Designing a minibinder against a Bacillus RapH N-terminal domain-containing protein

The target is a RapH N-terminal domain-containing protein from Bacillus, possibly just one domain of it. The site is a helical surface rich in tyrosine and phenylalanine, with polar and positively charged side chains among them.

Target sequence: MGTIAAPVVGQKINEWYRHIKRLNVTDAEILRNEVKNELDLMEEDEQVVLYFQLMEFRHEQMLEYVNPSKNTVNKADYLRAVEGEGKRLTGIMEYYFNFFRGMYEFSKGEYIKSYYILSLCRKKT

Starting 64-residue minibinder: SAEEQMERDFALLERIARGDEALGLSPGEKRRQGRRAWERLPVRLVSRPLLREYFTPADEAEIQ

A model of the two together, with the target as the first chain:
């Protein structure tokens, strides 16, 4: 069994997200690595693992925003992995998945699709 | 206010999706301003007992 409680890791993912939103790339990368290491030591928790996967995607969106010339394909891979588990997403994780997917579609120029996805997020709330 | 900014960001994204010519934005401006709008929009947090353990009050304030 892991030696780290799942809520502790979830709270560190919250810290990671705060740095992402503030474009603190260095701190976000430090926290990303800390979370990855702590997941290996964490008690099993599917929700925190899903949250991590979504935040990996969000992190890559930040990197593309700050340096658009640097192309990375792994953000789509993270979304595709979560989409494969789509029937198991409920509640807040489903909300985050769709919100981040809307951001992704917007970045691809799919404006109608991205707004439709955003509308789903607003309707749920 | 944050609520007013959120409504402006939603409206911008809707107008971009509709192809609203009154915006007067070039394709590049649409991409840049729309990206900023998405980055400003709060991720709505639904308070649930389980999920509160993983999210902080600061994240909830950003949704407000």
């Amino acid at each position: 069994m892991g030696t780290i409680a799942a809520p502790v890791v979830g709270q560190k993912i919250n810290e990671w997200y705060r740095h992402i939103k503030r474009l603190n790339v260095t701190d976000a990368e430090i926290l990303r690595n800390e979370v990855k290491n702590e997941l290996d030591l964490m008690e099993e928790d599917e929700q925190v693992v899903l949250y991590f996967q979504l935040m990996e995607f969000r992190h890559e969106q930040m990197l593309e925003y700050v340096n658009p010339s640097k192309n990375t394909v792994n953000k789509a891979d993270y979304l595709r992995a979560v989409e494969g588990e789509g029937k198991r997403l409920t509640g807040i994780m489903e909300y985050y998945f769709n919100f981040f997917r809307g951001m992704y579609e917007f970045s691809k120029g799919e404006y109608i699709k991205s707004y439709y996805i955003l509308s789903l997020c607003r309707k749920k709330t | 206010s944050a609520e007013e900014q959120m409504e402006r960001d939603f409206a911008l994204l809707e107008r971009i999706a509709r192809g609203d010519e009154a915006l007067g934005l070039s394709p590049g401006e649409k991409r840049r301003q729309g990206r900023r709008a998405w980055e400003r929009l709060p991720v709505r947090l639904v308070s649930r007992p389980l999920l509160r353990e993983y999210f902080t009050p600061a994240d909830e304030a950003e949704i407000q």

Every structure and binding effect described here comes from computation, and none from experiment. Each mutant is compared with its parent, the best design up to that point. Replacements are always in the binder.

1. What does Phe10Leu + Ala17Asp + Phe55Gly do, given that Phe10 touches target Leu118 and Arg122, Ala17 meets target Tyr111 and Tyr115, and loop residue Phe55 lies against target Asn14, Tyr51, Ile92 and Tyr96? The mutant comes out far behind in the prediction and cannot be placed reliably. A charge beside two tyrosines may be costly, as may a looser loop, but the three effects are not separated.

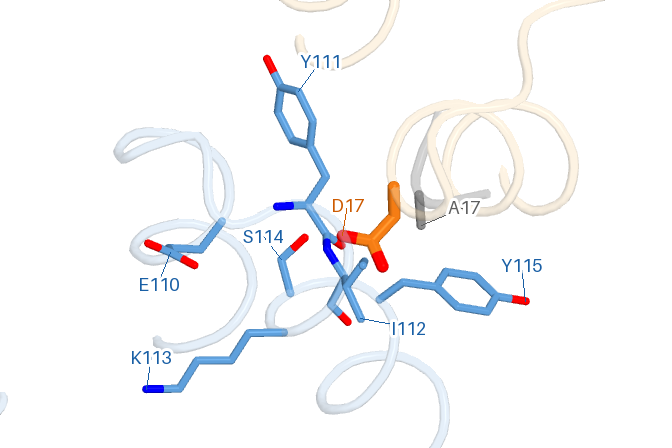
Ala17Asp is laid onto the parent's pose near target Tyr111 and Tyr115, with the old side chain gray, the new one orange and target residues blue. The close-ups each come from a single predicted structure, whose polar contacts are dashed; the text follows the consensus of the predictions, so the two can differ.

2. How does Glu14Phe + Ala58Ser fare, when Glu14 in the first helix rests on target Tyr115 and Ala58 in the third only grazes target Arg18? Predicted affinity decreases sharply, and the binding position becomes uncertain. Glu14 has the more substantial contact, which makes its loss the likelier cause.

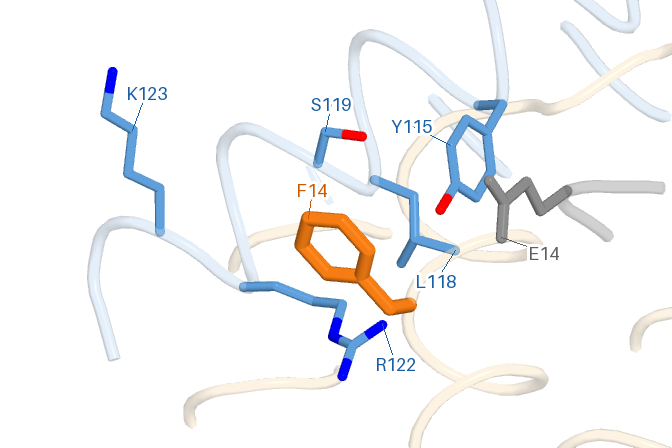
Glu14Phe is laid onto the parent's pose near target Tyr115, Leu118 and Arg122.

3. What follows from Leu13His + Arg35Ala, where Leu13 contacts target Phe106 and Arg35, in the second helix, leans on target Tyr65? The predicted effect is negative, with no dependable pose to inspect. Polar histidine may suit the phenylalanine less well than leucine does, although shortening the arginine could also contribute.

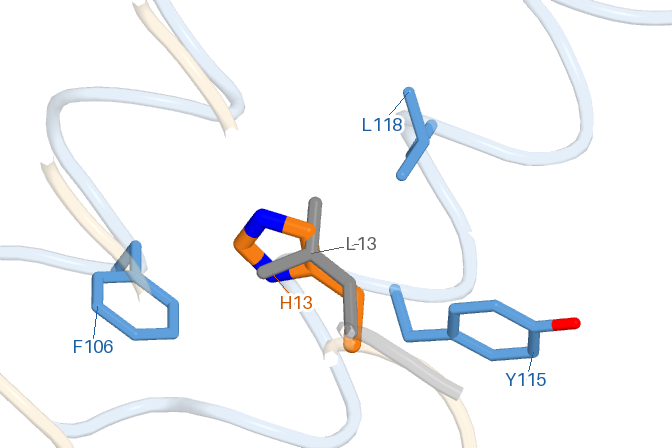
Leu13His is shown with target Phe106, Tyr115 and Leu118.

4. Does Glu14Asp matter, since it keeps the charge beside target Tyr115 and removes just one methylene? It does: predicted affinity decreases greatly, and no clear placement emerges. Negative charge alone is apparently not enough. Glutamate's reach or its greater tendency to form a helix may be what counts.

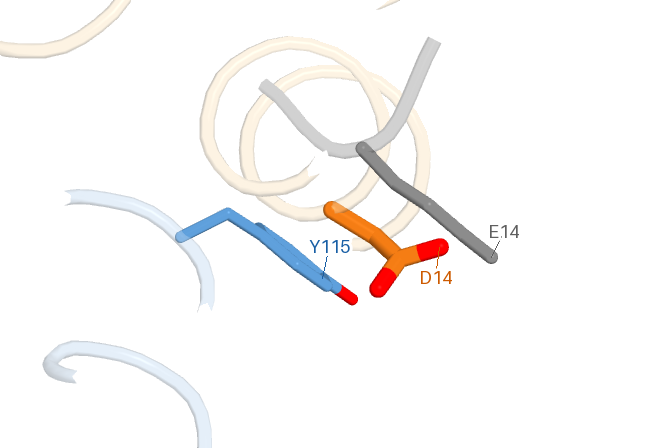
Glu14Asp is laid onto the parent's pose beside target Tyr115.

5. What happens when Leu13Gly removes the side chain that meets target Phe106? The predicted effect is strongly negative, and the pose is unresolved. Glycine offers little nonpolar surface and tends to loosen helices, so both the contact and the binder's first helix may suffer.

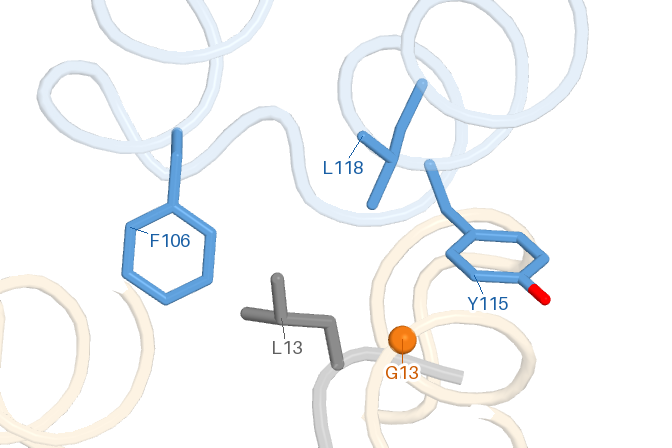
Leu13Gly is laid onto the parent's pose near target Phe106, Tyr115 and Leu118.

6. How does Phe10Leu behave alone, in place of the ring against target Leu118 and Arg122? It comes out about level in the prediction, so the parent stays. Leu10 keeps both contacts, suggesting that a nonpolar side chain can serve here without being aromatic. The first mutant's loss therefore probably involves its other replacements.

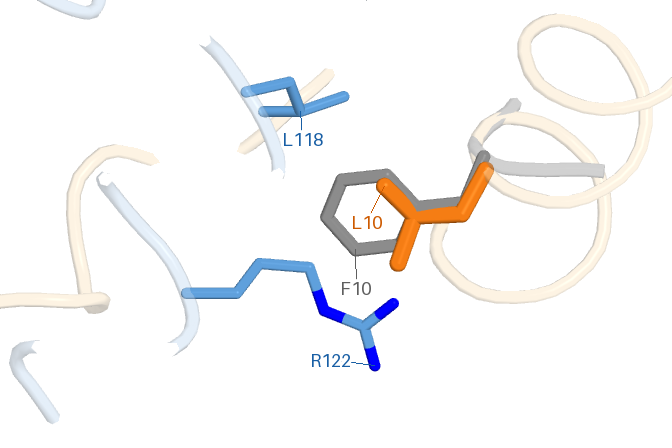
Phe10Leu is shown with target Leu118 and Arg122.

7. What comes of Glu39Asp + Glu53Arg + Phe55Ala, when Glu39 forms a salt bridge with target Arg58, Glu53 touches target Pro7, and Phe55 meets target Asn14, Tyr51, Ile92 and Tyr96? Predicted affinity hardly changes, and the mutant is set aside. All three new residues merely brush the target. However, binder Val46 and Leu50 gain contacts with target Tyr95 and Tyr51 respectively, and the backbone of binder Leu51 hydrogen-bonds to target Asn14, which may offset the losses.

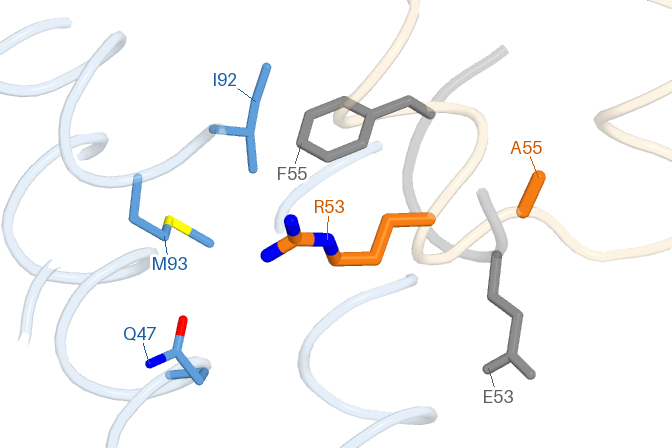
Phe55Ala + Glu53Arg is shown near target Gln47, Ile92 and Met93, with the parent laid onto the new pose.

8. Where does Pro27Ser + Leu51Met land, with Pro27 skimming target Tyr111 and Leu51 resting against target Ile92 and Met93? The predicted effect is neutral, and neither replacement is kept. Ser27 stays as marginal as the proline, while Met51 retains only the Ile92 contact. The exact shape of these side chains seems to matter little in this pose.

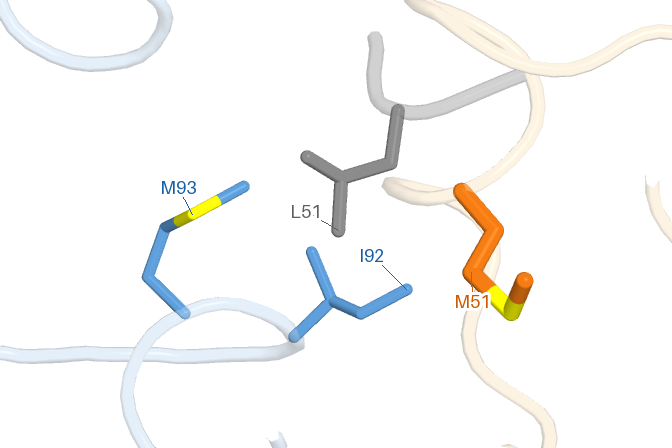
Leu51Met is shown with target Ile92 and Met93.

9. What does Glu14His do to the design, by putting a small polar ring where glutamate meets target Tyr115? This mutant falls far behind in the prediction, without a trustworthy pose. Since aspartate also does poorly, the position may need glutamate's combination of length, charge and helix preference.

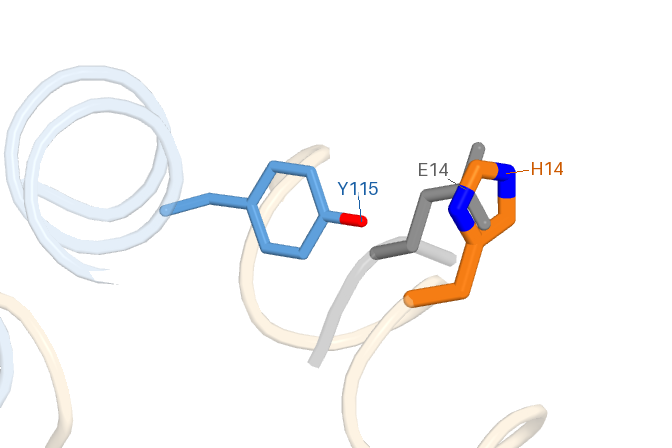
Glu14His is laid onto the parent's pose beside target Tyr115.

10. How about Arg44Leu, given that Arg44 touches target Tyr95 and Thr125 and makes a backbone hydrogen bond to that tyrosine? Predicted affinity stays about the same, and the parent is retained. Leu44 has no lasting partner, but binder Leu45 now reaches target Phe99 as binder Val43 leaves it. Neighbors in this stretch seem able to trade roles.

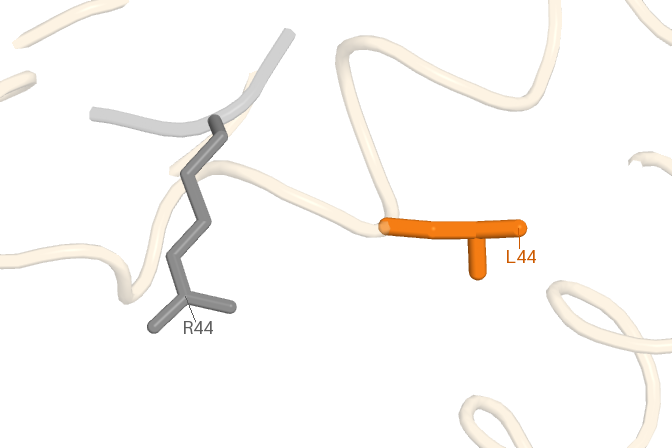
Arg44Leu is shown with the parent laid onto the new pose and no target residue near enough to draw.

11. What results from Phe10Glu + Glu14Leu + Ile16Tyr, where Phe10 meets target Leu118 and Arg122, Glu14 meets target Tyr115, and Ile16 meets target Phe106 and Tyr111? The predicted effect is large and negative, leaving the binder's placement in doubt. Losing Glu14 may be enough to explain it, though a charge at position 10 or extra bulk at 16 could add to the cost.

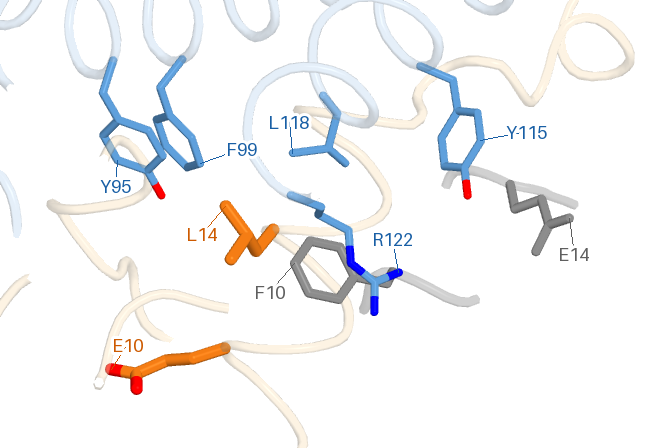
Phe10Glu + Glu14Leu is laid onto the parent's pose near target Tyr115, Leu118 and Arg122.

12. How does Ile16Leu + Val43Ile + Leu51Thr compare, when Ile16 contacts target Phe106 and Tyr111, Val43 sits among target Tyr17, Tyr95, Tyr96 and Phe99, and Leu51 touches target Ile92 and Met93? It comes out ahead in the prediction and becomes the parent. Leu16 keeps only Phe106, and Thr51 has no consistent contact. Ile43 lies against target Tyr17, Tyr96, Phe99 and now Phe100, with a backbone hydrogen bond to Tyr95. Fuller packing of this aromatic patch is a plausible reason, but no single replacement can take the credit.

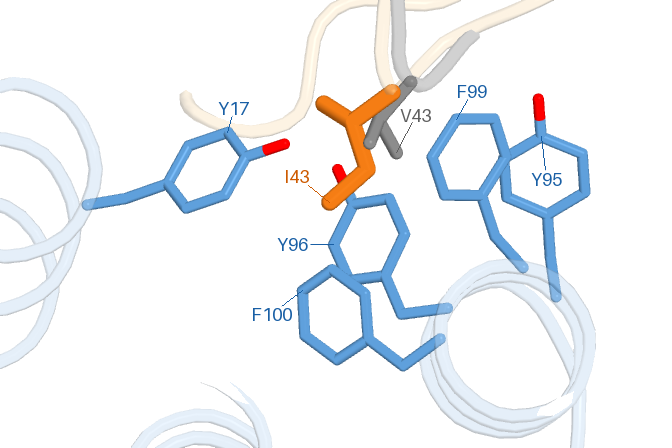
Val43Ile is shown among target Tyr17, Tyr95, Tyr96, Phe99 and Phe100.

13. What is the effect of Leu13Phe + Arg35Lys + Phe55Tyr, with Leu13 on target Phe106, Arg35 on target Tyr65 near the like charge of target Arg58, and Phe55 now against target Pro7 and Gly10? Predicted affinity decreases steeply, and the complex has no convincing arrangement. Each replacement is chemically modest, but the larger side chains at 13 or 55 might crowd the interface.

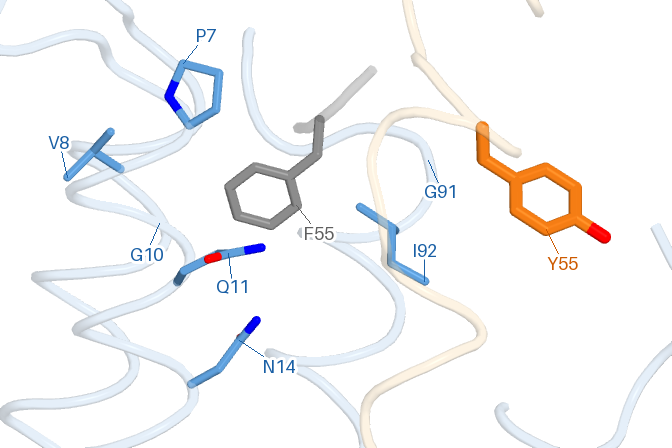
Phe55Tyr is laid onto the parent's pose near target Pro7, Gly10, Gln11 and Asn14.

14. Does Leu45Ile make a difference, now that Leu45 touches target Tyr95, Phe99 and Cys121 and has a backbone hydrogen bond to Tyr95? The mutant comes out far behind in the prediction. Ile45 holds no stable contact with the target. The two side chains are isomers, so shape is the likely issue: branching next to the backbone may fit this packing or the helix poorly.

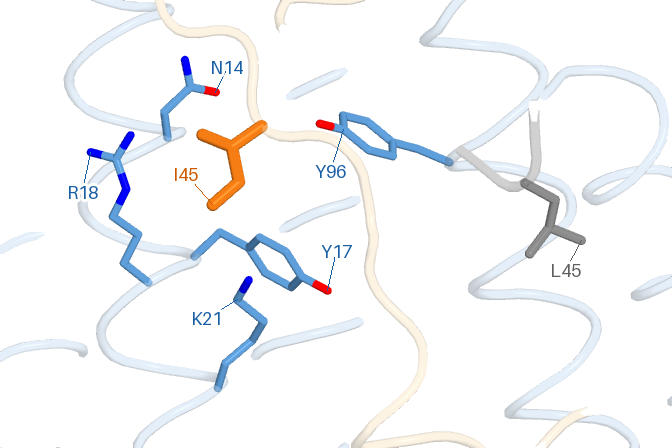
Leu45Ile is shown near target Asn14, Tyr17 and Tyr96, with the parent laid onto the new pose.

15. What if Phe55Asn puts a small amide in place of the ring beside target Pro7 and Gly10? The prediction is essentially unchanged, and so the parent remains. Asn55 makes no persistent contact. Together with the earlier alanine mutant, this suggests that the ring contributes little overall.

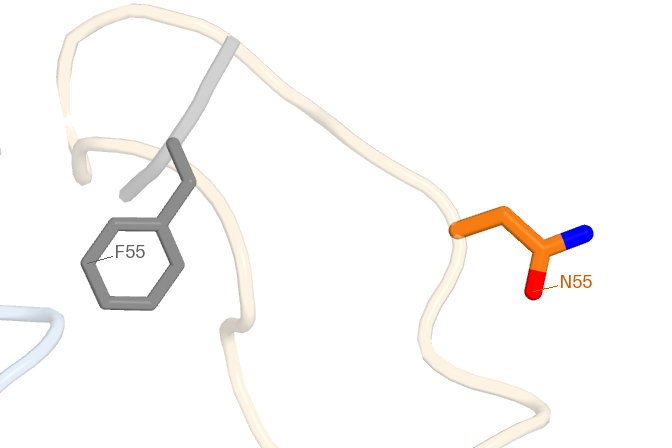
Phe55Asn is shown with the parent laid onto the new pose and no target residue within drawing range.

16. How does Pro42Glu turn out, at a second-helix position where proline only grazes target Phe99? Predicted affinity increases, and the replacement is carried forward. The pose shifts, with Glu42 forming a salt bridge to target Arg58 and a hydrogen bond to target Tyr17, while lying against that ring and target Lys21, Phe99 and Met103. Glutamate probably suits this spot because its stem covers nonpolar surface and its tip finds polar partners. Removing proline may also steady the helix.

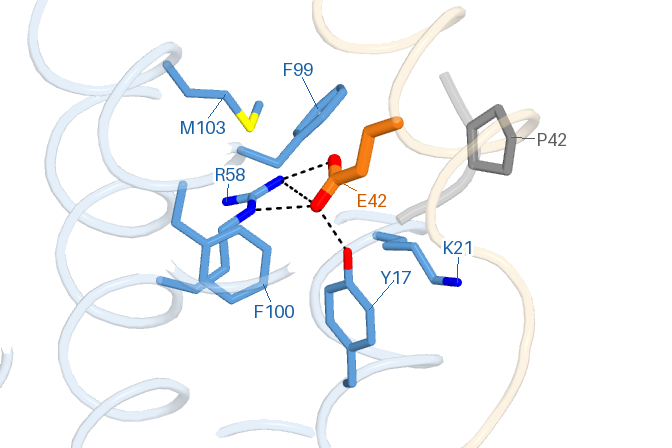
Pro42Glu is shown with target Tyr17, Lys21, Arg58, Phe99 and Met103.

17. What does Thr51Leu + Glu53Arg do, when neither old residue keeps a regular hold on the target? The predicted effect is positive, and both replacements are kept. The pose shifts again: Leu51 touches target Asn14 and hydrogen-bonds to it through the backbone, while Arg53 just skims target Gln47 and Met93. Binder Glu42 and Val46 reach target Phe100, and binder Ser47 hydrogen-bonds to target Tyr17. The gain may come from this reseating of the helix, and cannot be assigned to either replacement alone.

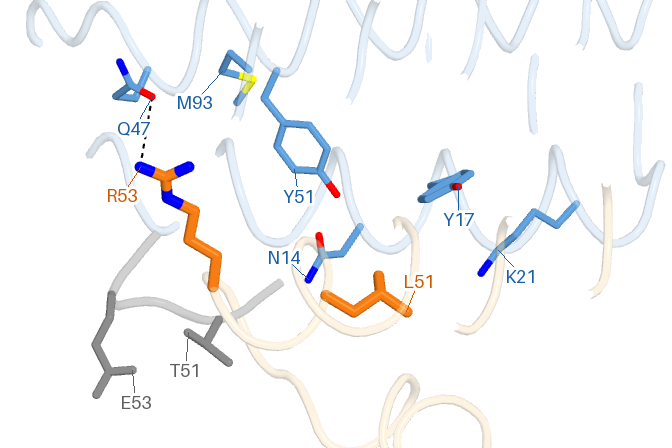
Thr51Leu + Glu53Arg is shown near target Asn14, Gln47 and Met93, with the parent laid onto the new pose.

This last mutant is the best overall, far ahead of the start in the prediction and with a confidently modelled interface. It carries Ile16Leu + Pro42Glu + Val43Ile + Glu53Arg, position 51 having returned to leucine.

Final sequence: SAEEQMERDFALLERLARGDEALGLSPGEKRRQGRRAWERLEIRLVSRPLLRRYFTPADEAEIQ

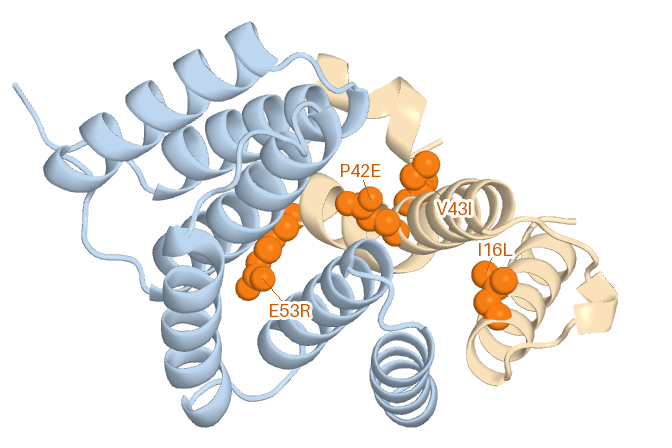
The final complex is shown with the target pale blue, the binder pale orange and the side chains that differ from the start as orange spheres.

The predictions favor a binder that covers the target's aromatic surface and pairs with the polar groups around it. In the first helix, that means phenylalanine or leucine at 10 against target Leu118, leucines at 13 and 16 against target Phe106, and Glu14 and a small Ala17 against target Tyr115. In the second, binder Trp38, never varied, spans target Phe99, Met103, Phe106 and Leu118. Glutamate at 42 engages target Tyr17 and Arg58, while nonpolar Leu41, Leu45, Val46 and Leu50 of the binder cover the neighboring rings.

Farther along, binder Leu51 and Tyr54 make backbone hydrogen bonds to target Asn14. Binder Glu7, Asp59 and Glu62, also untested, form salt bridges with target Arg122, Arg18 and Lys21 respectively. Binder positions 44 and 55 appear more forgiving. The predictions argue against replacing Glu14, placing glycine at 13 or using isoleucine at 45, and they favor glutamate over proline at 42.